Reading side-chain substitutions in a minibinder for a winged helix domain

The surface this binder covers belongs to a winged helix-turn-helix domain-containing protein from Bacteroidales. It runs across helices, strands and loops, and mixes nonpolar side chains with charged ones.

Target sequence, possibly one domain of the protein: MKEKIGTNAGIIWTYLDAEGSKSLKEIKKACKLTEKDMYAALGWLAREGKIAFNELKDDLQVVLL

Starting minibinder, 87 residues: SPNLNAALRILEKMANGEPVSQSDKKLLGILSAAVIMMIADKHAHILSEGEVDRLYERGFELVDRITEEGDKEAIKELTEIVNMRNQ

A model of the two together, with the target as the first chain:
Amino acid sequence: MKEKIGTNAGIIWTYLDAEGSKSLKEIKKACKLTEKDMYAALGWLAREGKIAFNELKDDLQVVLL
Amino acid sequence: SPNLNAALRILEKMANGEPVSQSDKKLLGILSAAVIMMIADKHAHILSEGEVDRLYERGFELVDRITEEGDKEAIKELTEIVNMRNQ
Repeated sequence: MKEKIGTNAGIIWTYLDAEGSKSLKEIKKACKLTEKDMYAALGWLAREGKIAFNELKDDLQVVLL
Repeated sequence: SPNLNAALRILEKMANGEPVSQSDKKLLGILSAAVIMMIADKHAHILSEGEVDRLYERGFELVDRITEEGDKEAIKELTEIVNMRNQ
């Protein structure tokens, strides 16, 4: 589980690095993750201090720091 | 920690019966994962790989019960876990 989370975190980070800030909806679709796997991977990046969040309507924007 | 404080603020709103936005529910899910990983890292010297997996699974079960059902006991349990780091 921890290895899978780290792999998925890398996938999300690479997408954001290439494309800029994205919503959770966009990240889930582009990275082809379940909601749970996406939350875990984003938690991994948040713990490492690599991302911040902005509020959207019924969603979040994820920004690389 | 900012993640810890943000998670606590959302949990407090839910415990008080205050309205919580879908954005805040999503943020709680993400920040809870971050806190659970931090707890697992702190105890990695005494936890097996299987025990770490069960800790992650338990944490996500609590988040699901809170966000889908408004489960008051799950809110209380997760709040206690997050607060233990202040002891």

The binder's helix 2 stretches from target E55 and D58 at one end, past L24, Y39 and F53, to W44 and R47 at the other. Its helix 3 meets target M1, I5, K36 and A40. All structures and outcomes here are predictions, and none has been tested by experiment. Each trial alters the parent sequence, meaning the best design up to that point, and is compared with it. Substitutions are always in the binder.

Trial 1. What does M37A do in helix 2?

Result: It comes out ahead in the prediction and joins the parent sequence. The methionine lies against target I5, A40, G43, W44 and R47, whereas alanine only grazes R47. Lost contacts do not explain a gain, but a smaller side chain may let the helix settle more comfortably.

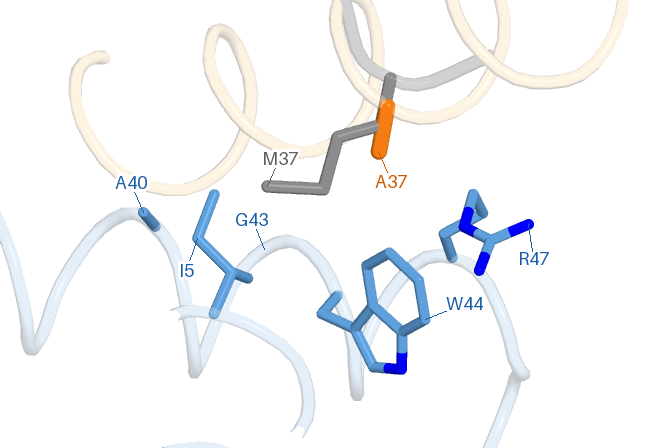
M37A beside target I5, A40, G43, W44 and R47, with the old side chain gray, the new one orange and target residues blue. Each close-up shows one of several predicted models, with close polar atoms joined by dashes; the text counts only contacts that most of the models share.

Trial 2. How does S23A, also in helix 2, fare?

Result: The prediction is essentially unchanged, so the parent sequence stays. Alanine still rests against target E55 but lacks the hydroxyl that hydrogen-bonds to the backbone of target L56 and D59. Binder D24 also ends up near E55, acid beside acid. Those hydrogen bonds appear dispensable.

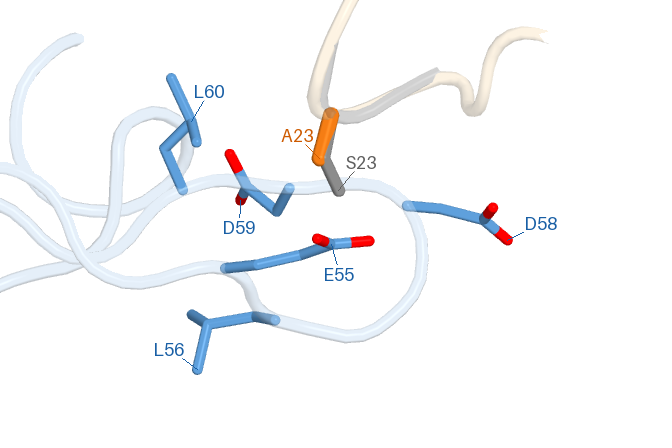
S23A with target E55, L56, D58, D59 and L60.

Trial 3. What if S23A comes with V82L in helix 4?

Result: The pair is computed to be favorable, and both are carried forward. Binder A23 touches target L60 as well as E55, and binder S21 gains a hydrogen bond to E55, though D24 again sits near that acid. Since S23A alone is neutral, V82L seems to matter, by itself or in combination. Neither residue at 82 stays in contact with the target, so its effect is presumably indirect.

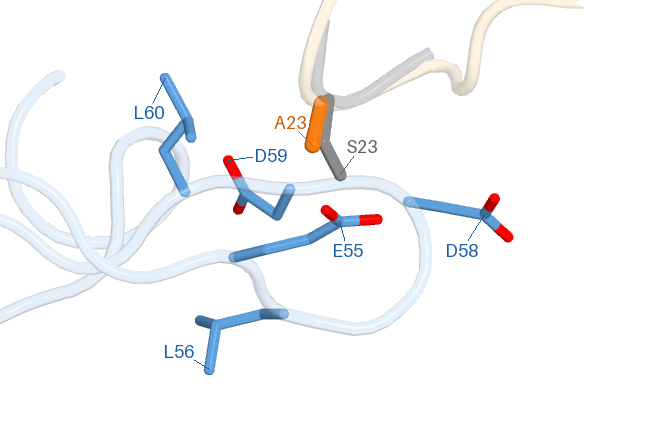
S23A among target E55, L56, D58, D59 and L60.

Trial 4. What follows from K26Y and I30Y in helix 2?

Result: The variant comes out far behind in the prediction and is dropped. Binder Y30 keeps target L42 and F53 but loses L24 and Y39, while Y26 keeps target L24 and loses D59. The newly gained contacts of binder S21 and A23 go too. The rings may be too bulky here, though their effects cannot be separated.

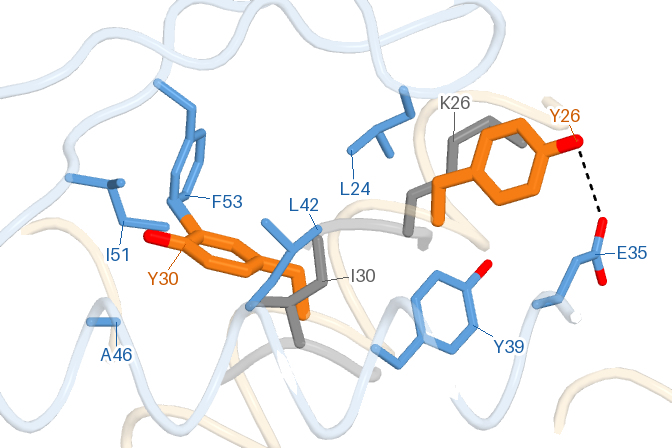
K26Y and I30Y with target residues including L24, Y39, L42 and F53.

Trial 5. How do N3P in helix 1 and E73G in helix 4 compare with the parent sequence?

Result: They come out level in the prediction and are not kept. Proline gives up the hydrogen bond from binder N3 to the backbone of target A46, which suggests that bond adds little. Position 73 has no lasting contact with the target either way.

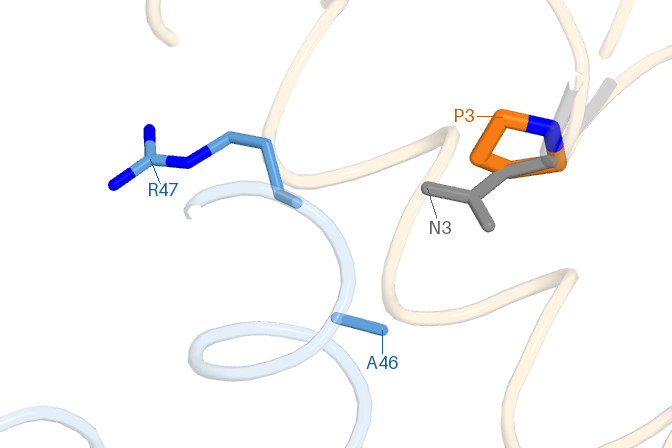
N3P near target A46 and R47.

Trial 6. What about S21Y in a loop with D53V in helix 3?

Result: The pair is computed to be neutral and is set aside. Tyrosine only brushes target E55, where serine makes a hydrogen bond, and valine meets target M1 as aspartate does. Binder E49 gains a hydrogen bond to the M1 backbone, and binder D24 no longer crowds E55, so gains and losses may cancel.

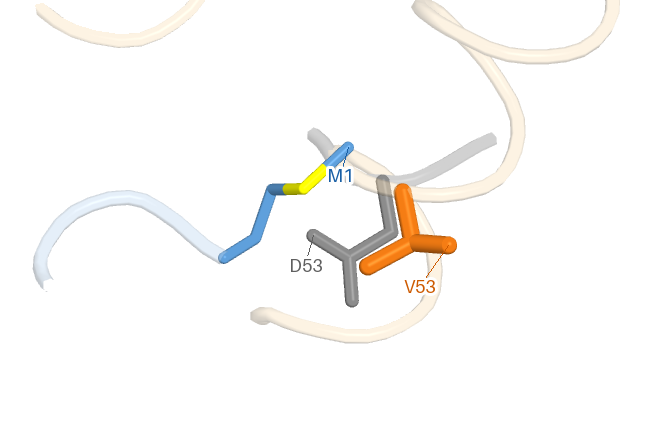
D53V next to target M1.

Trial 7. What is the effect of L4R in helix 1 and G29Y in helix 2?

Result: The prediction hardly moves, and the parent sequence stands. Glycine scarcely reaches target Y39, while the new ring lies against both Y39 and K36. Position 4 remains outside the interface. Added contact need not improve a design.

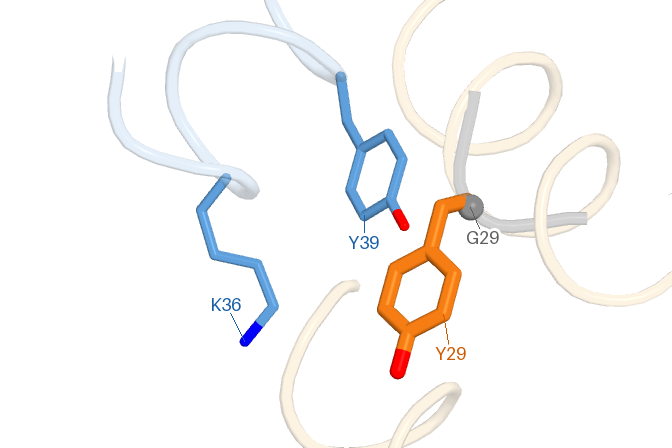
G29Y with target K36 and Y39.

Trial 8. How does K26M fare in helix 2?

Result: It ties with the parent sequence in the prediction and is not adopted. Methionine keeps lysine's contacts with target L24 and D59 and adds Y39 and L60. A long, flexible chain seems sufficient here, with or without a positive charge.

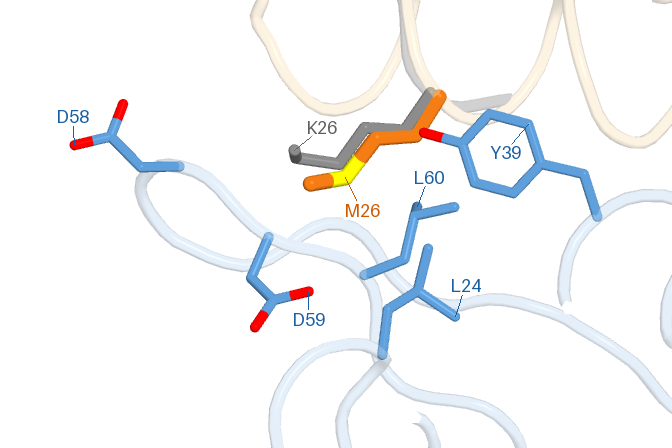
K26M amid target L24, Y39, D58, D59 and L60.

Trial 9. What do Q22K and I30M do in helix 2?

Result: Together they are computed to be strongly unfavorable and are discarded. Lysine retains only a trace of glutamine's contact with target D58. Binder M30, like Y30 earlier, keeps target L42 and F53 but loses L24 and Y39. The repetition suggests that isoleucine's branched shape matters beyond its nonpolar character, although Q22K may share the blame.

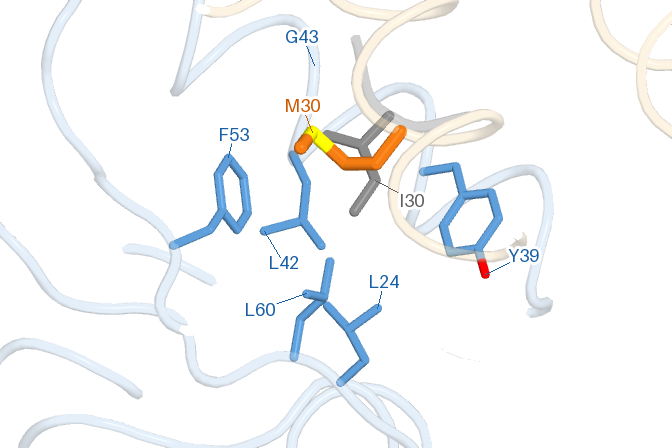
I30M with target L24, Y39, L42, G43, F53 and L60.

Trial 10. What happens with A33E in helix 2 and D64L in helix 3?

Result: Little changes in the prediction, and neither is retained. Glutamate presses more fully on target Y39 and A40 than alanine does. Leucine forfeits the salt bridge to target K36 and just skims E35. Binder F60 trades target A40 for E35, and binder S21 loses its hydrogen bond. The salt bridge is apparently either minor or compensated.

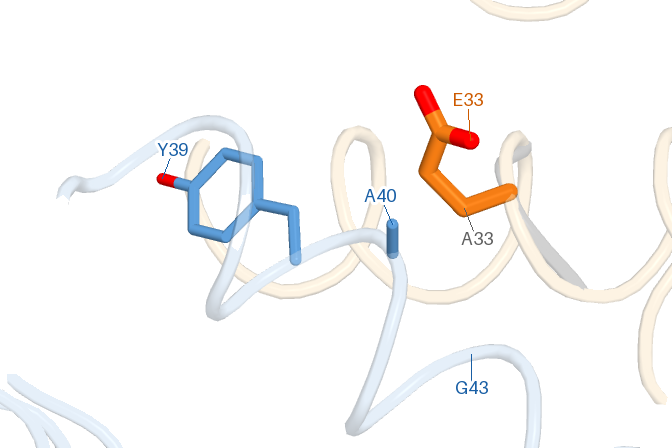
A33E beside target Y39, A40 and G43.

Trial 11. Where does F60E in helix 3 leave the design?

Result: It is computed to be neutral, so F60 stays. The ring covers target K36, Y39 and A40, whereas glutamate touches only K36, and binder K26 picks up Y39. Attraction to the positive K36 might offset the lost nonpolar contact.

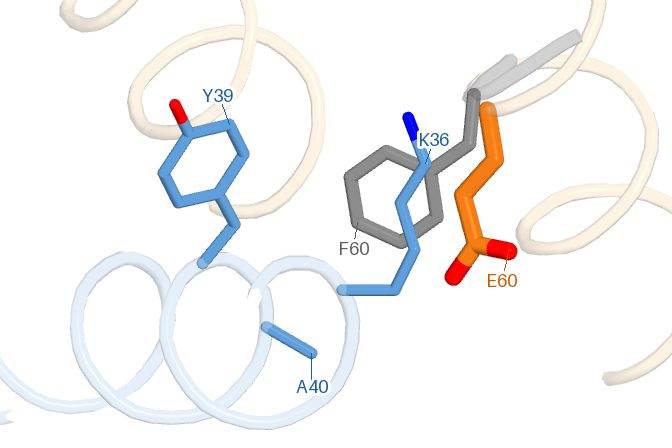
F60E with target K36, Y39 and A40.

Trial 12. How do I30N in helix 2 and D53L in helix 3 fare?

Result: They come out far behind in the prediction and are rejected. The binder cannot be placed reliably on the target, so its new contacts are unknown. Position 53 accepts nonpolar valine in trial 6, making I30N the likelier cause: it offers a polar amide to the nonpolar patch of target L24, Y39, L42 and F53.

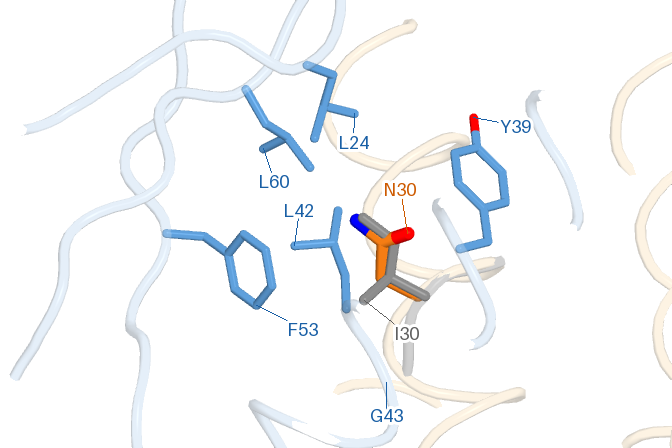
I30N, overlaid on the parent's pose, with target L24, Y39, L42, G43, F53 and L60.

Trial 13. What if G29Y is paired with L4K?

Result: This variant draws even in the prediction and is not kept. As in trial 7, binder Y29 leans on target K36 and Y39 to no evident benefit, and a positive side chain at position 4 finds no regular partner on the target.

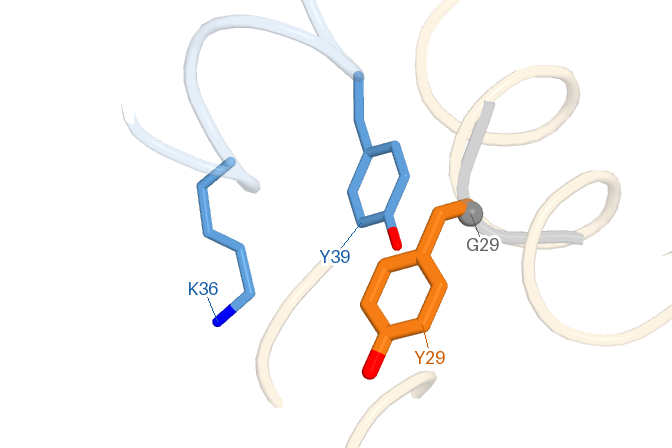
G29Y alongside target K36 and Y39.

Trial 14. What comes of K26W and A33T in helix 2?

Result: The pair is computed to be unfavorable, and the parent sequence holds. Tryptophan adds target D58 and L60 to lysine's contacts, while threonine sits against target Y39 and A40 and hydrogen-bonds to the Y39 backbone. However, binder Q22, A23 and D53 lose target D58, L60 and M1, respectively. The added bulk may unseat other parts of the interface, but neither substitution is tested alone.

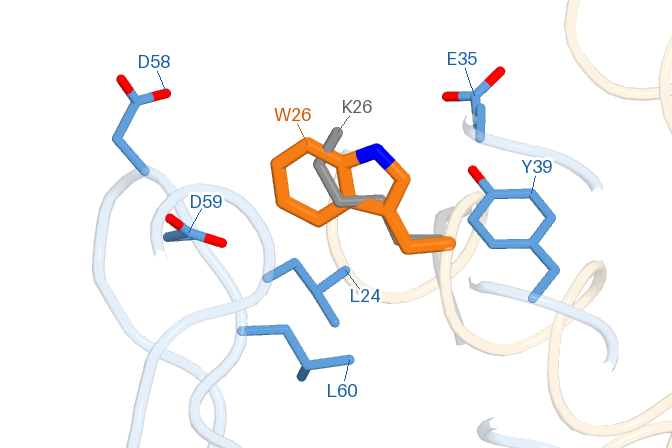
K26W with target residues including L24, Y39, D58, D59 and L60.

Trial 15. What do M38E in helix 2 and E57I in helix 3 do?

Result: They come out ahead in the prediction, and both enter the parent sequence. Binder E38 lies against target R47, which methionine hardly reaches, and I57 meets target M1, where glutamate has no consistent contact. An acid beside arginine and a nonpolar chain beside methionine are both plausible gains, so neither gets sole credit.

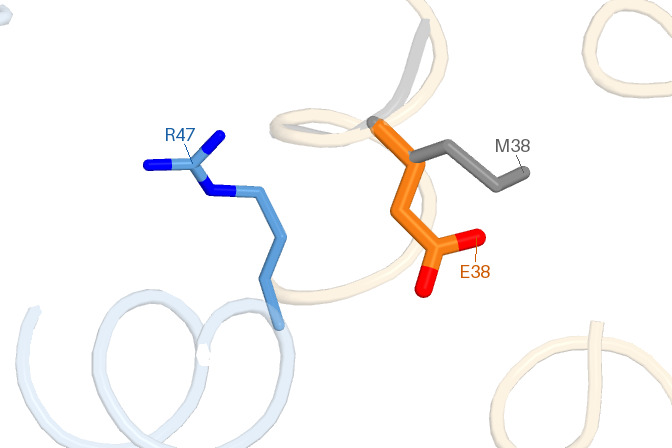
M38E next to target R47.

Trial 16. How does D41L fare in helix 2?

Result: It is computed to make little difference, and D41 remains. Leucine exchanges the salt bridge with target R47 for packing against W44 and R47, apparently an even trade.

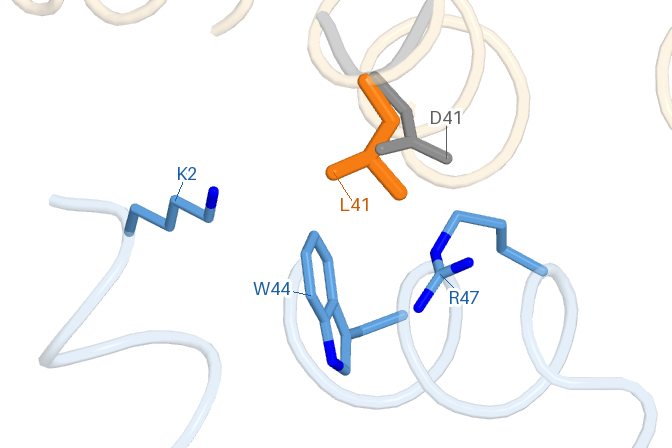
D41L with target K2, W44 and R47.

The best design overall is that of trial 15. It carries S23A, M37A, M38E, E57I and V82L, and comes out far ahead of the start in the prediction, with a confidently modelled interface.

Final sequence: SPNLNAALRILEKMANGEPVSQADKKLLGILSAAVIAEIADKHAHILSEGEVDRLYIRGFELVDRITEEGDKEAIKELTEILNMRNQ

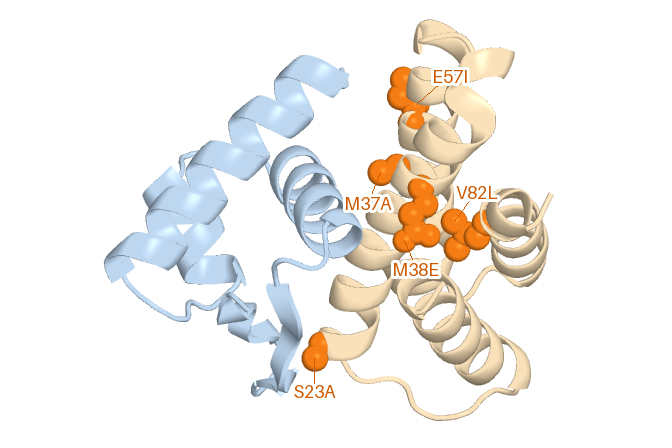
The final complex, with the target pale blue, the binder pale orange and side chains that differ from the start as orange spheres.

The predictions favor a binder whose helix 2 lays nonpolar side chains across the middle of the site: I30 against target L24, Y39, L42 and F53, L27 against target F53 and L60, and A34 over target G43. They prefer alanine to methionine at binder position 37, which faces target W44 and R47 in the final design, and accept a flexible lysine or methionine at 26.

Around this core, the favored design sets acidic E38 and D41 by target R47, and nonpolar I57 beside Y56 on target M1. It also has A23 together with L82, away from the interface. Its salt bridges from D41 and D64 and its ring at 60 can each be replaced at little predicted cost.

Above all, the predictions argue against tyrosine, methionine or asparagine at binder position 30, each of which accompanies a large setback, though always with a second substitution. More tentatively, they discourage large aromatic rings at 26. Side chains that fit this surface appear to count for more than side chains that simply touch more of it.